Interface mutations in a minibinder against a Trichosporonaceae nucleic acid-binding protein

The target is a nucleic acid-binding protein from Trichosporonaceae, or possibly one domain of it.

Target sequence: MLGLARPTLNTAKATLGQRGYAKATLIGRLGAKPEVRQAGNGKSYVTYNLAVPKPPKRNEEGEVVRDEQGYTVRDTNWFTIFNFRPTAAQYMANLEPGTQLMVEASLETRTTPTEAGNVKDLLLREISHQVVSRKKN

Starting binder sequence: SKNISPENWRIFMDLFERLARKIGMSEGRIRRIERLVAERYNDKELRDAIDDLERYGPIGIDILMEFVEQ

Here is the predicted structure of the unmutated complex.
Amino acid sequence: MLGLARPTLNTAKATLGQRGYAKATLIGRLGAKPEVRQAGNGKSYVTYNLAVPKPPKRNEEGEVVRDEQGYTVRDTNWFTIFNFRPTAAQYMANLEPGTQLMVEASLETRTTPTEAGNVKDLLLREISHQVVSRKKN
Amino acid sequence: SKNISPENWRIFMDLFERLARKIGMSEGRIRRIERLVAERYNDKELRDAIDDLERYGPIGIDILMEFVEQ
């Protein structure tokens, strides 16, 4: 029995995997000015919608679809992001629509049973952001 | 600190309890959160919590829980 020990690196990595990890990096533009909302106990939080373009559309011939001005046509992924940091209103109040942000966000899921089955929702909590560019003319 | 209107309290309890039960929150935890809200929120903050629950549905509960145990 004593010769059955198996100290492997894979076993050590599997043990470390018990600590969960879920994070996303998003690069997109603000759809509107971030909204400061009141919370309980005199606190506030910030929420905003980030527009992340999808890859360019392609037609059945594989060609990139363009609009009348020659710009590529892209669908948009809209993400609602919450910033619960106590100081969020201070540093986000000046952000304007169209500002490009790089956002690091943690991901939490919520499953809600319904008559038609389970609905899954995703909570994106901002860890940090950087301003990448501002809209210029 | 407890200037909560009975109408807003009823609206909050109906909405919160329905959403909380839908996501599987225990009755004990529901009552604990309601007690904390009743103790710590004023009527304006309660109306804002109601609006969050209406706007974000179950995620409104996550928002509420972020702040209720201040």

All structures and binding outcomes described here are computed predictions, and none has been measured.

The first variant, K22E/K44E/E45L/I59V, is predicted to destabilize the complex severely relative to the starting design, which is the initial reference. No reliable binding mode emerges. In the reference, the binder's E45, on helix 3, lies against target G40 and hydrogen bonds to the backbone of target N41 and G42, which a leucine side chain cannot do. The variant also reverses two charges and shortens I59, which rests on target F82 and D121, so the cause cannot be narrowed to one mutation.

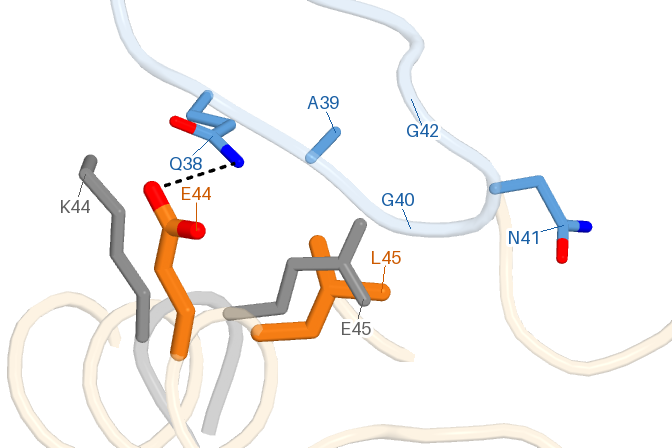
Binder mutations E45L and K44E beside target Q38 through G42, with old side chains in gray, new ones in orange and target residues in blue. Throughout, dashed lines are the polar contacts of just the one model drawn; a bond that most other predictions lack is treated as absent in the text.

E45Q/Y56F/D62P/F67Y is also predicted to be strongly destabilizing, and its placement on the target is uncertain. D62P is a plausible culprit, since it removes a salt bridge to target R110 and puts a proline inside helix 4. However, F67Y also adds a hydroxyl to a ring nestled among target A39, K43, Y45 and F84, and none of the four mutations is tested separately here.

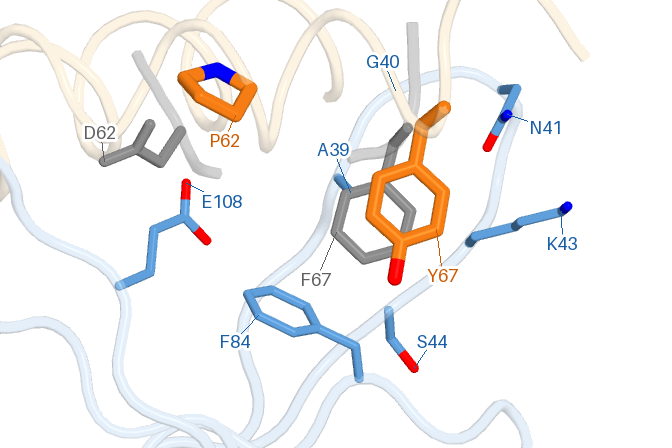
F67Y and D62P, with target residues including A39, K43, F84 and E108.

With E45M/R55K, the prediction is a less stable complex, again without a dependable pose. Methionine gives up the carboxylate that binds the target's N41 and G42 backbone. Lysine keeps the charge at binder position 55 but may not reproduce arginine's salt bridge to target E35.

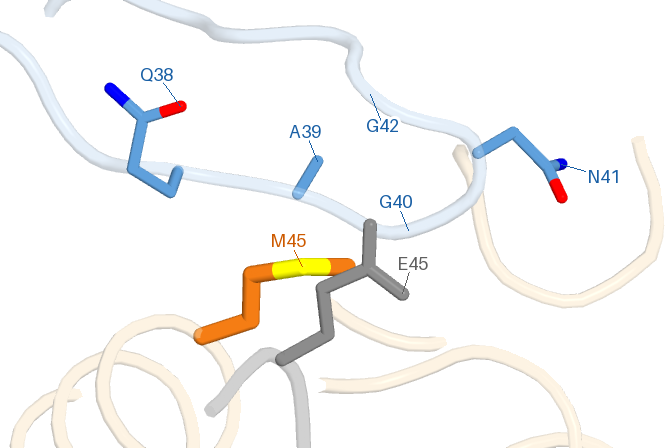
E45M next to target G40, N41 and G42.

K22R/E45D is predicted to stabilize the complex and becomes the reference. R22, on helix 1, rests on target T112 as the lysine did. The shorter D45 stays against target G40 but loses the backbone hydrogen bonds. Elsewhere, binder Y56 gains contact with target R37, while binder D51 loses its salt bridge to R37 and binder P58 leaves target R110. These shifts do not clearly explain the gain or assign it to either mutation.

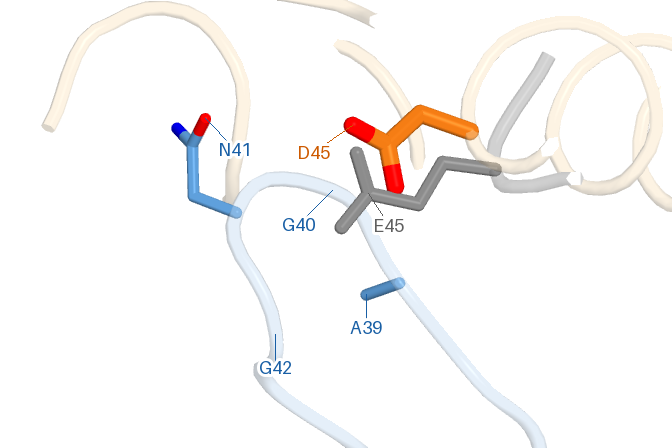
E45D alongside target A39, G40, N41 and G42.

E66D, on helix 4, is predicted to destabilize the complex sharply. Aspartate keeps the salt bridge to target R125 but no longer lies against target F84. Charge pairing is apparently not enough here, and the extra methylene of glutamate probably helps cover the aromatic ring.

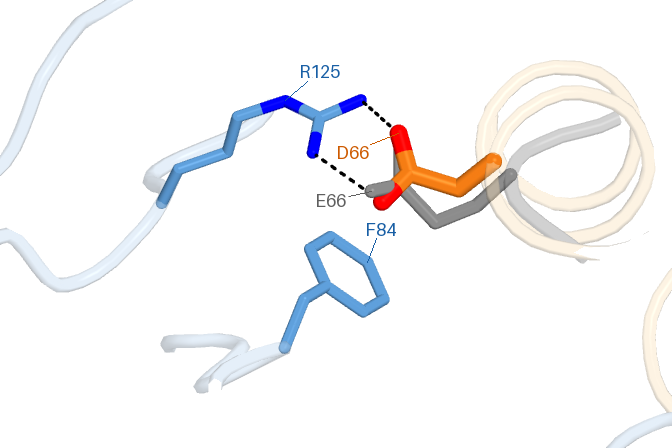
E66D with target F84 and R125.

A large predicted loss of stability follows from R22H/Y56L, which has no well-defined pose. In the reference, Y56 at the end of helix 3 touches both target R37 and F82. Leucine lacks the flat ring that suits a guanidinium group and an aromatic neighbor, although histidine may also fit target T112 less well than arginine does.

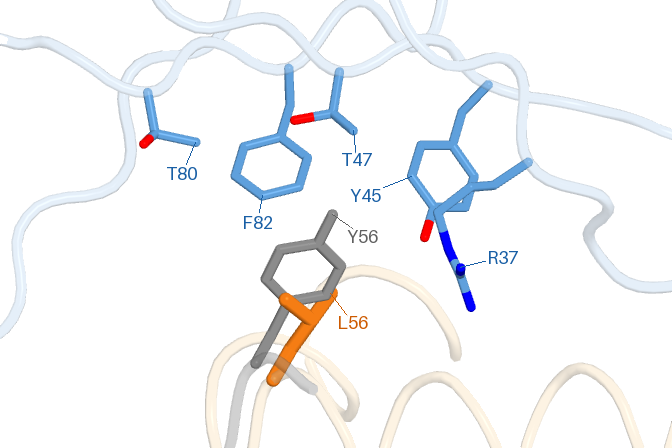
Y56L among target R37, Y45, T47, T80 and F82.

I59V/F67R is predicted to destabilize the complex greatly, leaving the binder without a convincing position. Valine offers less surface to target F82. Arginine replaces the ring that fits among target A39, K43, Y45 and F84, bringing a positive charge into a largely nonpolar site beside a lysine. Either change could be responsible.

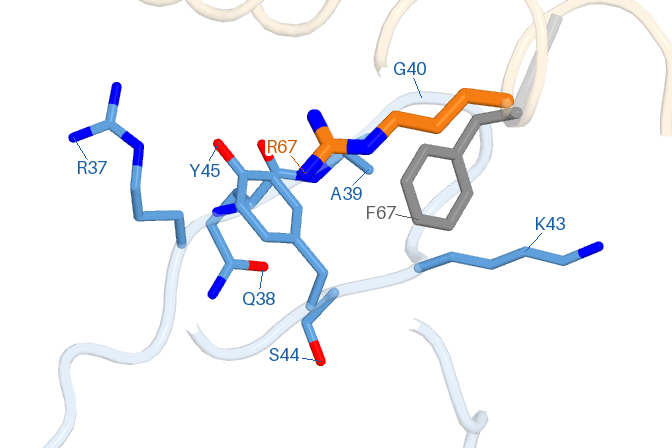
F67R, overlaid on the reference pose, near target A39, K43 and Y45.

For K44I/I61V/E66Q/F67Q, the model again predicts a much less stable complex and settles on no clear pose. Binder K44 only grazes target Q38 and I61 makes no consistent contact, so suspicion falls on the other two mutations. E66Q removes the charge paired with target R125, and F67Q trades a well-packed ring for a polar amide.

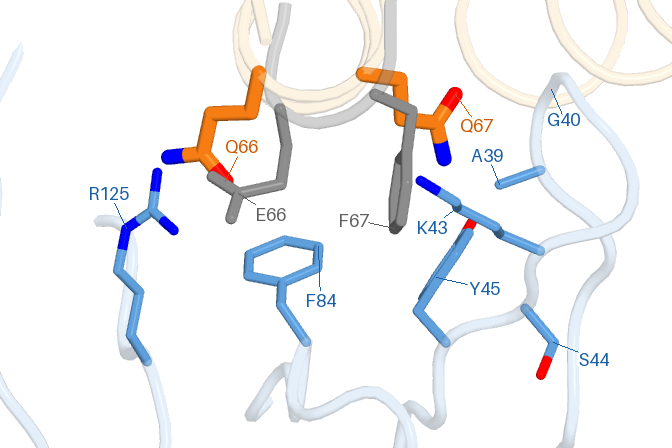
F67Q and E66Q, overlaid on the reference pose, with target K43, Y45, F84 and R125.

R40L/D52E is predicted to be heavily destabilizing, with no trustworthy docked structure. Binder R40, on helix 2, is marginal to the interface at target N41. D52, on helix 3, forms a salt bridge with target R37 and both hydrogen bonds to and lies against target Y45. Lengthening this acid may upset that geometry, though R40L could contribute as well.

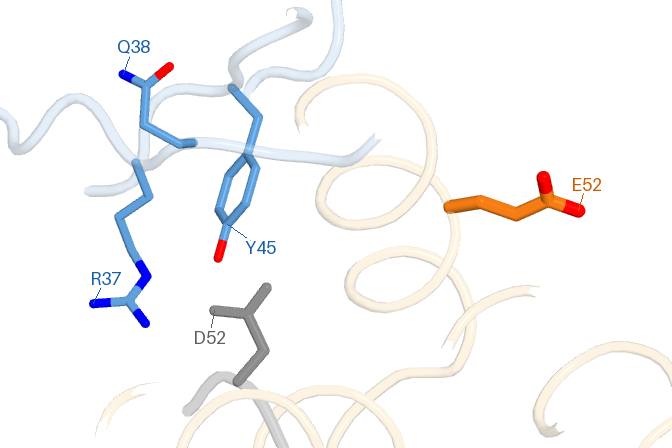
D52E, overlaid on the reference pose, beside target R37, Q38 and Y45.

D48F is predicted to stabilize the complex substantially, and it is carried forward into the reference. The aspartate on helix 3 only brushes target Q38, whereas phenylalanine lies firmly against it. Binder D45 also gains a hydrogen bond to the backbone of target N41. The ring likely turns an underused position into buried surface and helps seat this part of the helix.

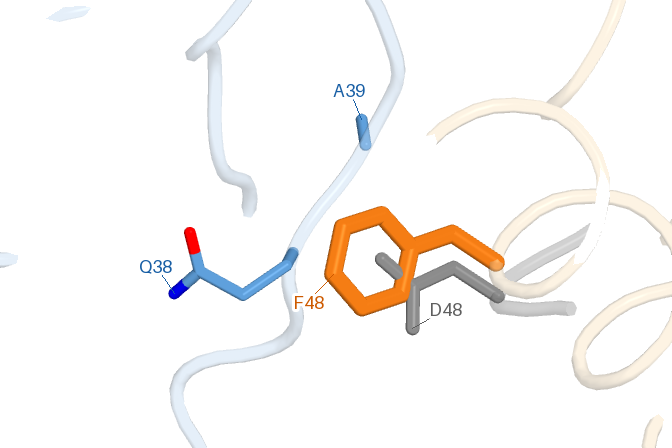
D48F next to target Q38 and A39.

The pair D62N/I63Q brings a steep predicted drop in stability and no credible pose. Asparagine would ease a repulsion from target E108, but it forfeits the salt bridge to target R110. Glutamine puts a polar group where I63 sits against target Y45, F82 and F84, an aromatic patch that should prefer a hydrocarbon side chain.

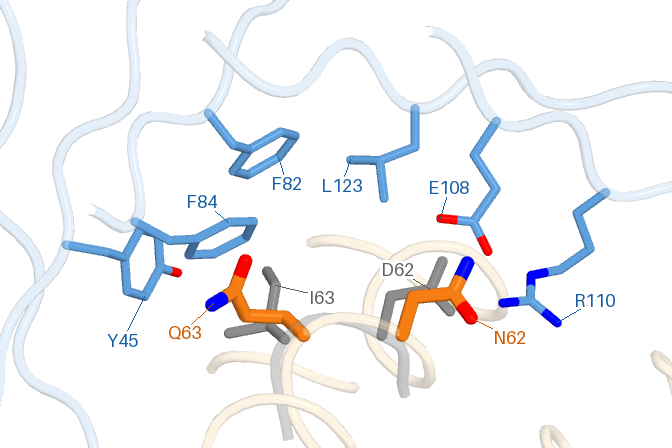
I63Q and D62N, overlaid on the reference pose, with target Y45, F82, F84, E108 and R110.

E66R leaves the predicted stability essentially unchanged and is not adopted. Arginine still lies on target F84 and forms a salt bridge with target E108, but it now sits close to the like charge of target R125. With both an acid and a base within reach, this position seems to accept either charge on a long side chain.

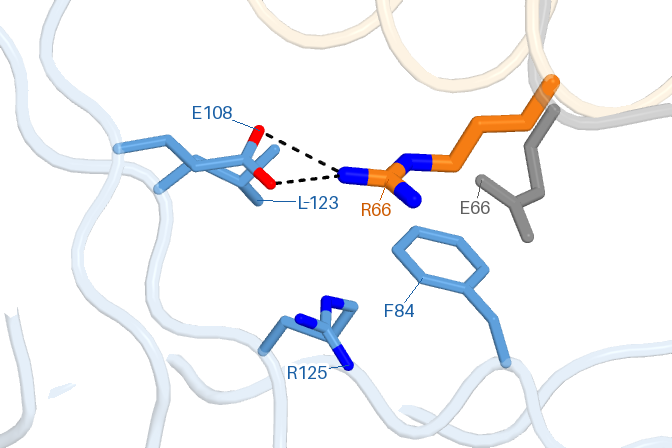
E66R among target F84, E108, L123 and R125.

D45K is predicted to destabilize the complex markedly. Lysine still touches target G40 but loses the hydrogen bond to the N41 backbone, and binder F48 takes up contact with G40 as binder Y41 leaves it. This turn in the target appears to prefer an acid, which can accept hydrogen bonds from backbone amides as lysine cannot.

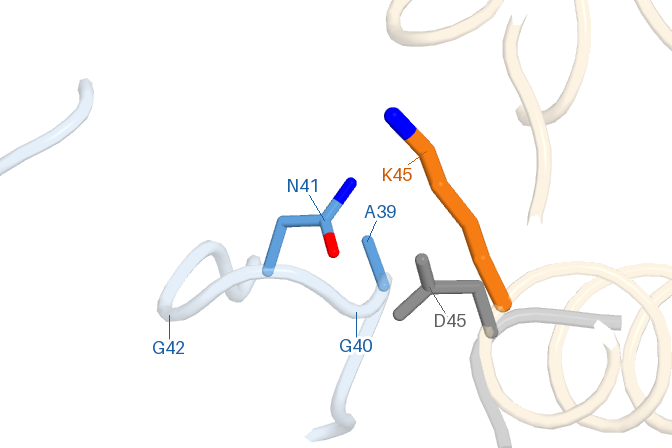
D45K beside target G40, N41 and G42.

Y56I/Q70R makes the predicted complex far less stable. Isoleucine keeps contact with target F82 but loses R37, and binder D51 pairs with that arginine again. At the binder's C terminus, R70 loses the faint contact that glutamine makes with target K43. The missing ring at position 56 is the likelier cause, though the pair does not isolate it.

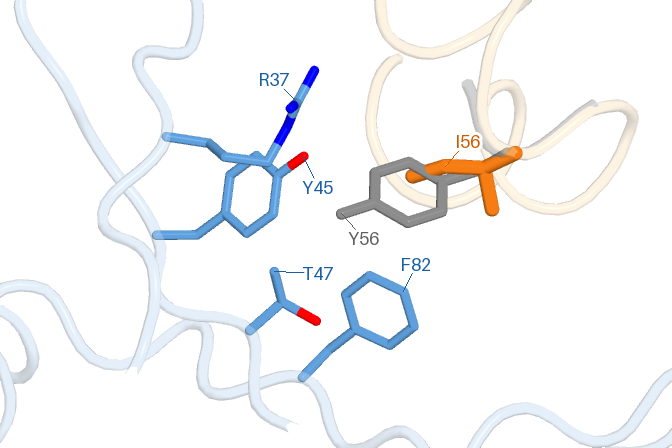
Y56I with target R37, Y45, T47 and F82.

I23M/I63M is predicted to destabilize the complex considerably. Both methionines keep their partners, target R110 for M23 and target Y45, F82 and F84 for M63. Binder I59 gains contact with target L123, while Y56 loses target R37. The contacts explain little of so large a loss, although flexible methionine may fit these surfaces less snugly than branched isoleucine.

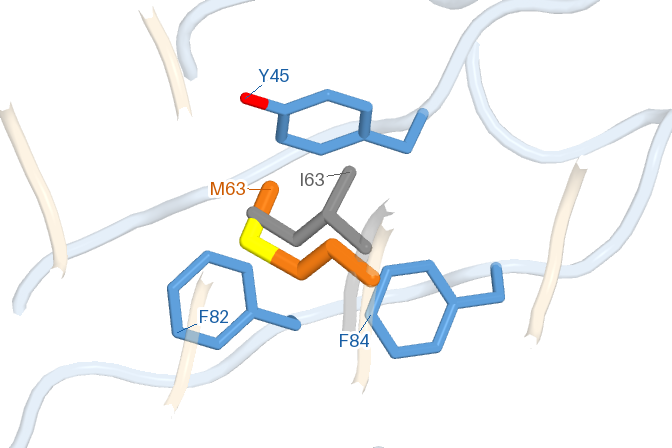
I63M against target Y45, F82 and F84.

I11R/R47K/Y56F/E66R is predicted to stabilize the complex and takes over as the reference. Binder positions 11 and 47 have no persistent target contact before or after. F56 keeps both target R37 and F82, suggesting that the tyrosine hydroxyl is dispensable. R66 again stays on target F84 and pairs with E108 while sitting near R125. Since E66R alone is about neutral, the gain may come from the other mutations or from the combination.

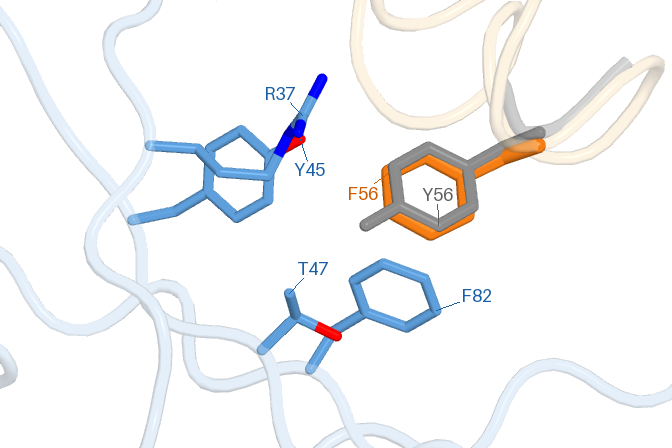
Y56F with target R37, Y45, T47 and F82.

On its own, F56V is predicted to be strongly destabilizing. Valine holds neither target R37 nor F82, and new contacts with R37 from binder D51 and R55 do not compensate. Together with the leucine and isoleucine variants, this single mutation suggests that position 56 needs an aromatic ring to span the two target residues.

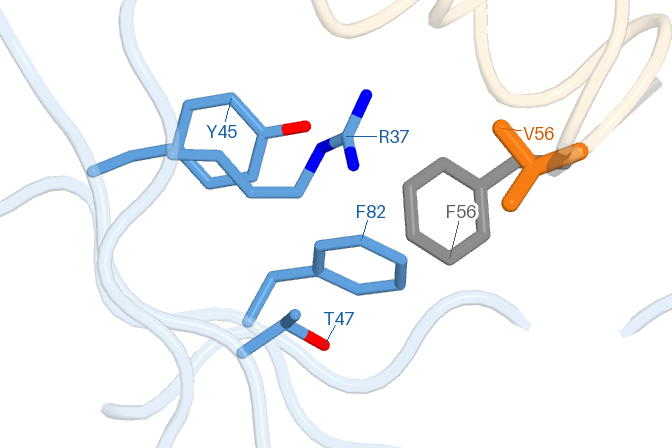
F56V amid target R37, Y45, T47 and F82.

R66S lowers the predicted stability of the complex. Serine still touches target F84 and avoids the repulsion from R125, but it loses the salt bridge to E108, and binder I23 slips off target T112. Glutamate and arginine probably do better than aspartate or serine because they are long enough both to cover F84 and to reach a charged partner.

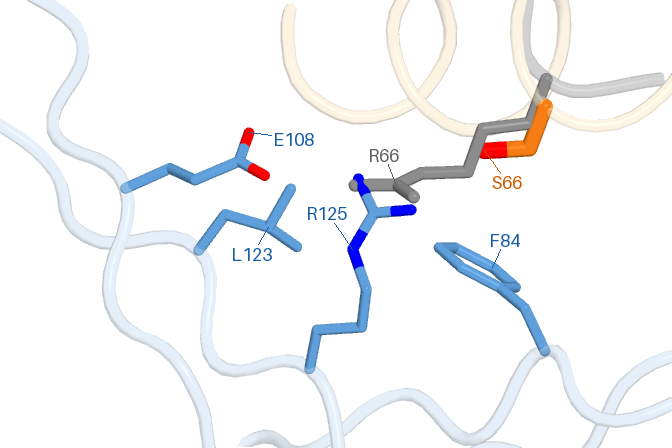
R66S near target F84, E108, L123 and R125.

D52H is predicted to destabilize the complex by a wide margin. Histidine keeps the hydrogen bond and packing with target Y45 and adds a hydrogen bond to the Q38 backbone, but it gives up the salt bridge to R37. Binder D51 picks up R37 and I59 reaches target L123, while binder I23 and Y41 lose target T112 and G40, respectively. Given the D52E result as well, both the charge and the compact size of aspartate seem to matter.

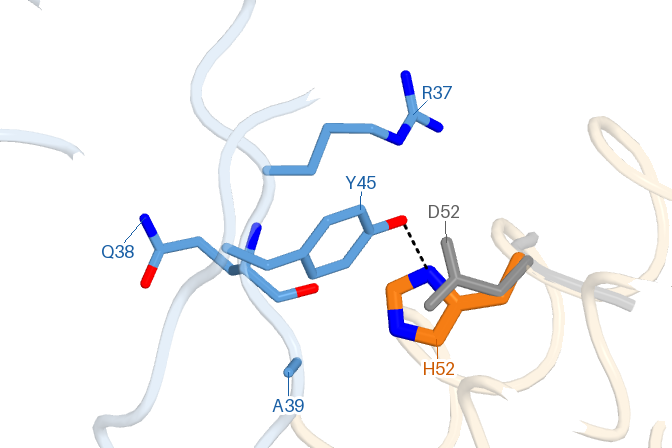
D52H beside target R37, Q38, A39 and Y45.

The best design overall carries I11R/K22R/E45D/R47K/D48F/Y56F/E66R. It is predicted to form a far more stable complex than the starting design, and its interface is modelled with confidence.

Final binder sequence: SKNISPENWRRFMDLFERLARRIGMSEGRIRRIERLVAERYNDKDLKFAIDDLERFGPIGIDILMRFVEQ

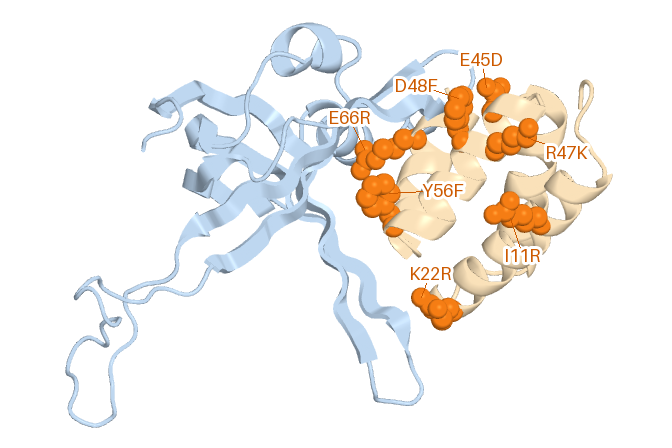
The whole final complex, with the target in pale blue, the binder in pale orange and side chains that differ from the start as orange spheres.

The predictions favor a binder that uses helices 3 and 4 to cover the target's aromatic patch of Y45, F82 and F84, along with the neighboring stretch from R37 to K43. An aromatic ring at binder position 56, either phenylalanine or tyrosine, spans target R37 and F82, and phenylalanine at 48 against target Q38 gives the clearest gain from a single mutation. Binder I59, I63 and F67 complete the nonpolar face, and I23 rests on target R110 and T112. These four look worth keeping, though they are only ever changed alongside other positions.

Around that face, the predictions favor aspartate at binder position 52 for target R37 and Y45, and an acid at 45 for the backbone near target N41. Position 66 suits a long, charged side chain that lies over target F84 and reaches E108 or R125. The salt bridges from binder D62 to target R110 and from R55 to target E35 also persist in the best design, with less direct evidence for their value. The changes to avoid are aliphatic residues at 56, short ones at 66, lysine at 45, replacement of D52 and, more tentatively, polar residues at 63 or 67 and proline within helix 4.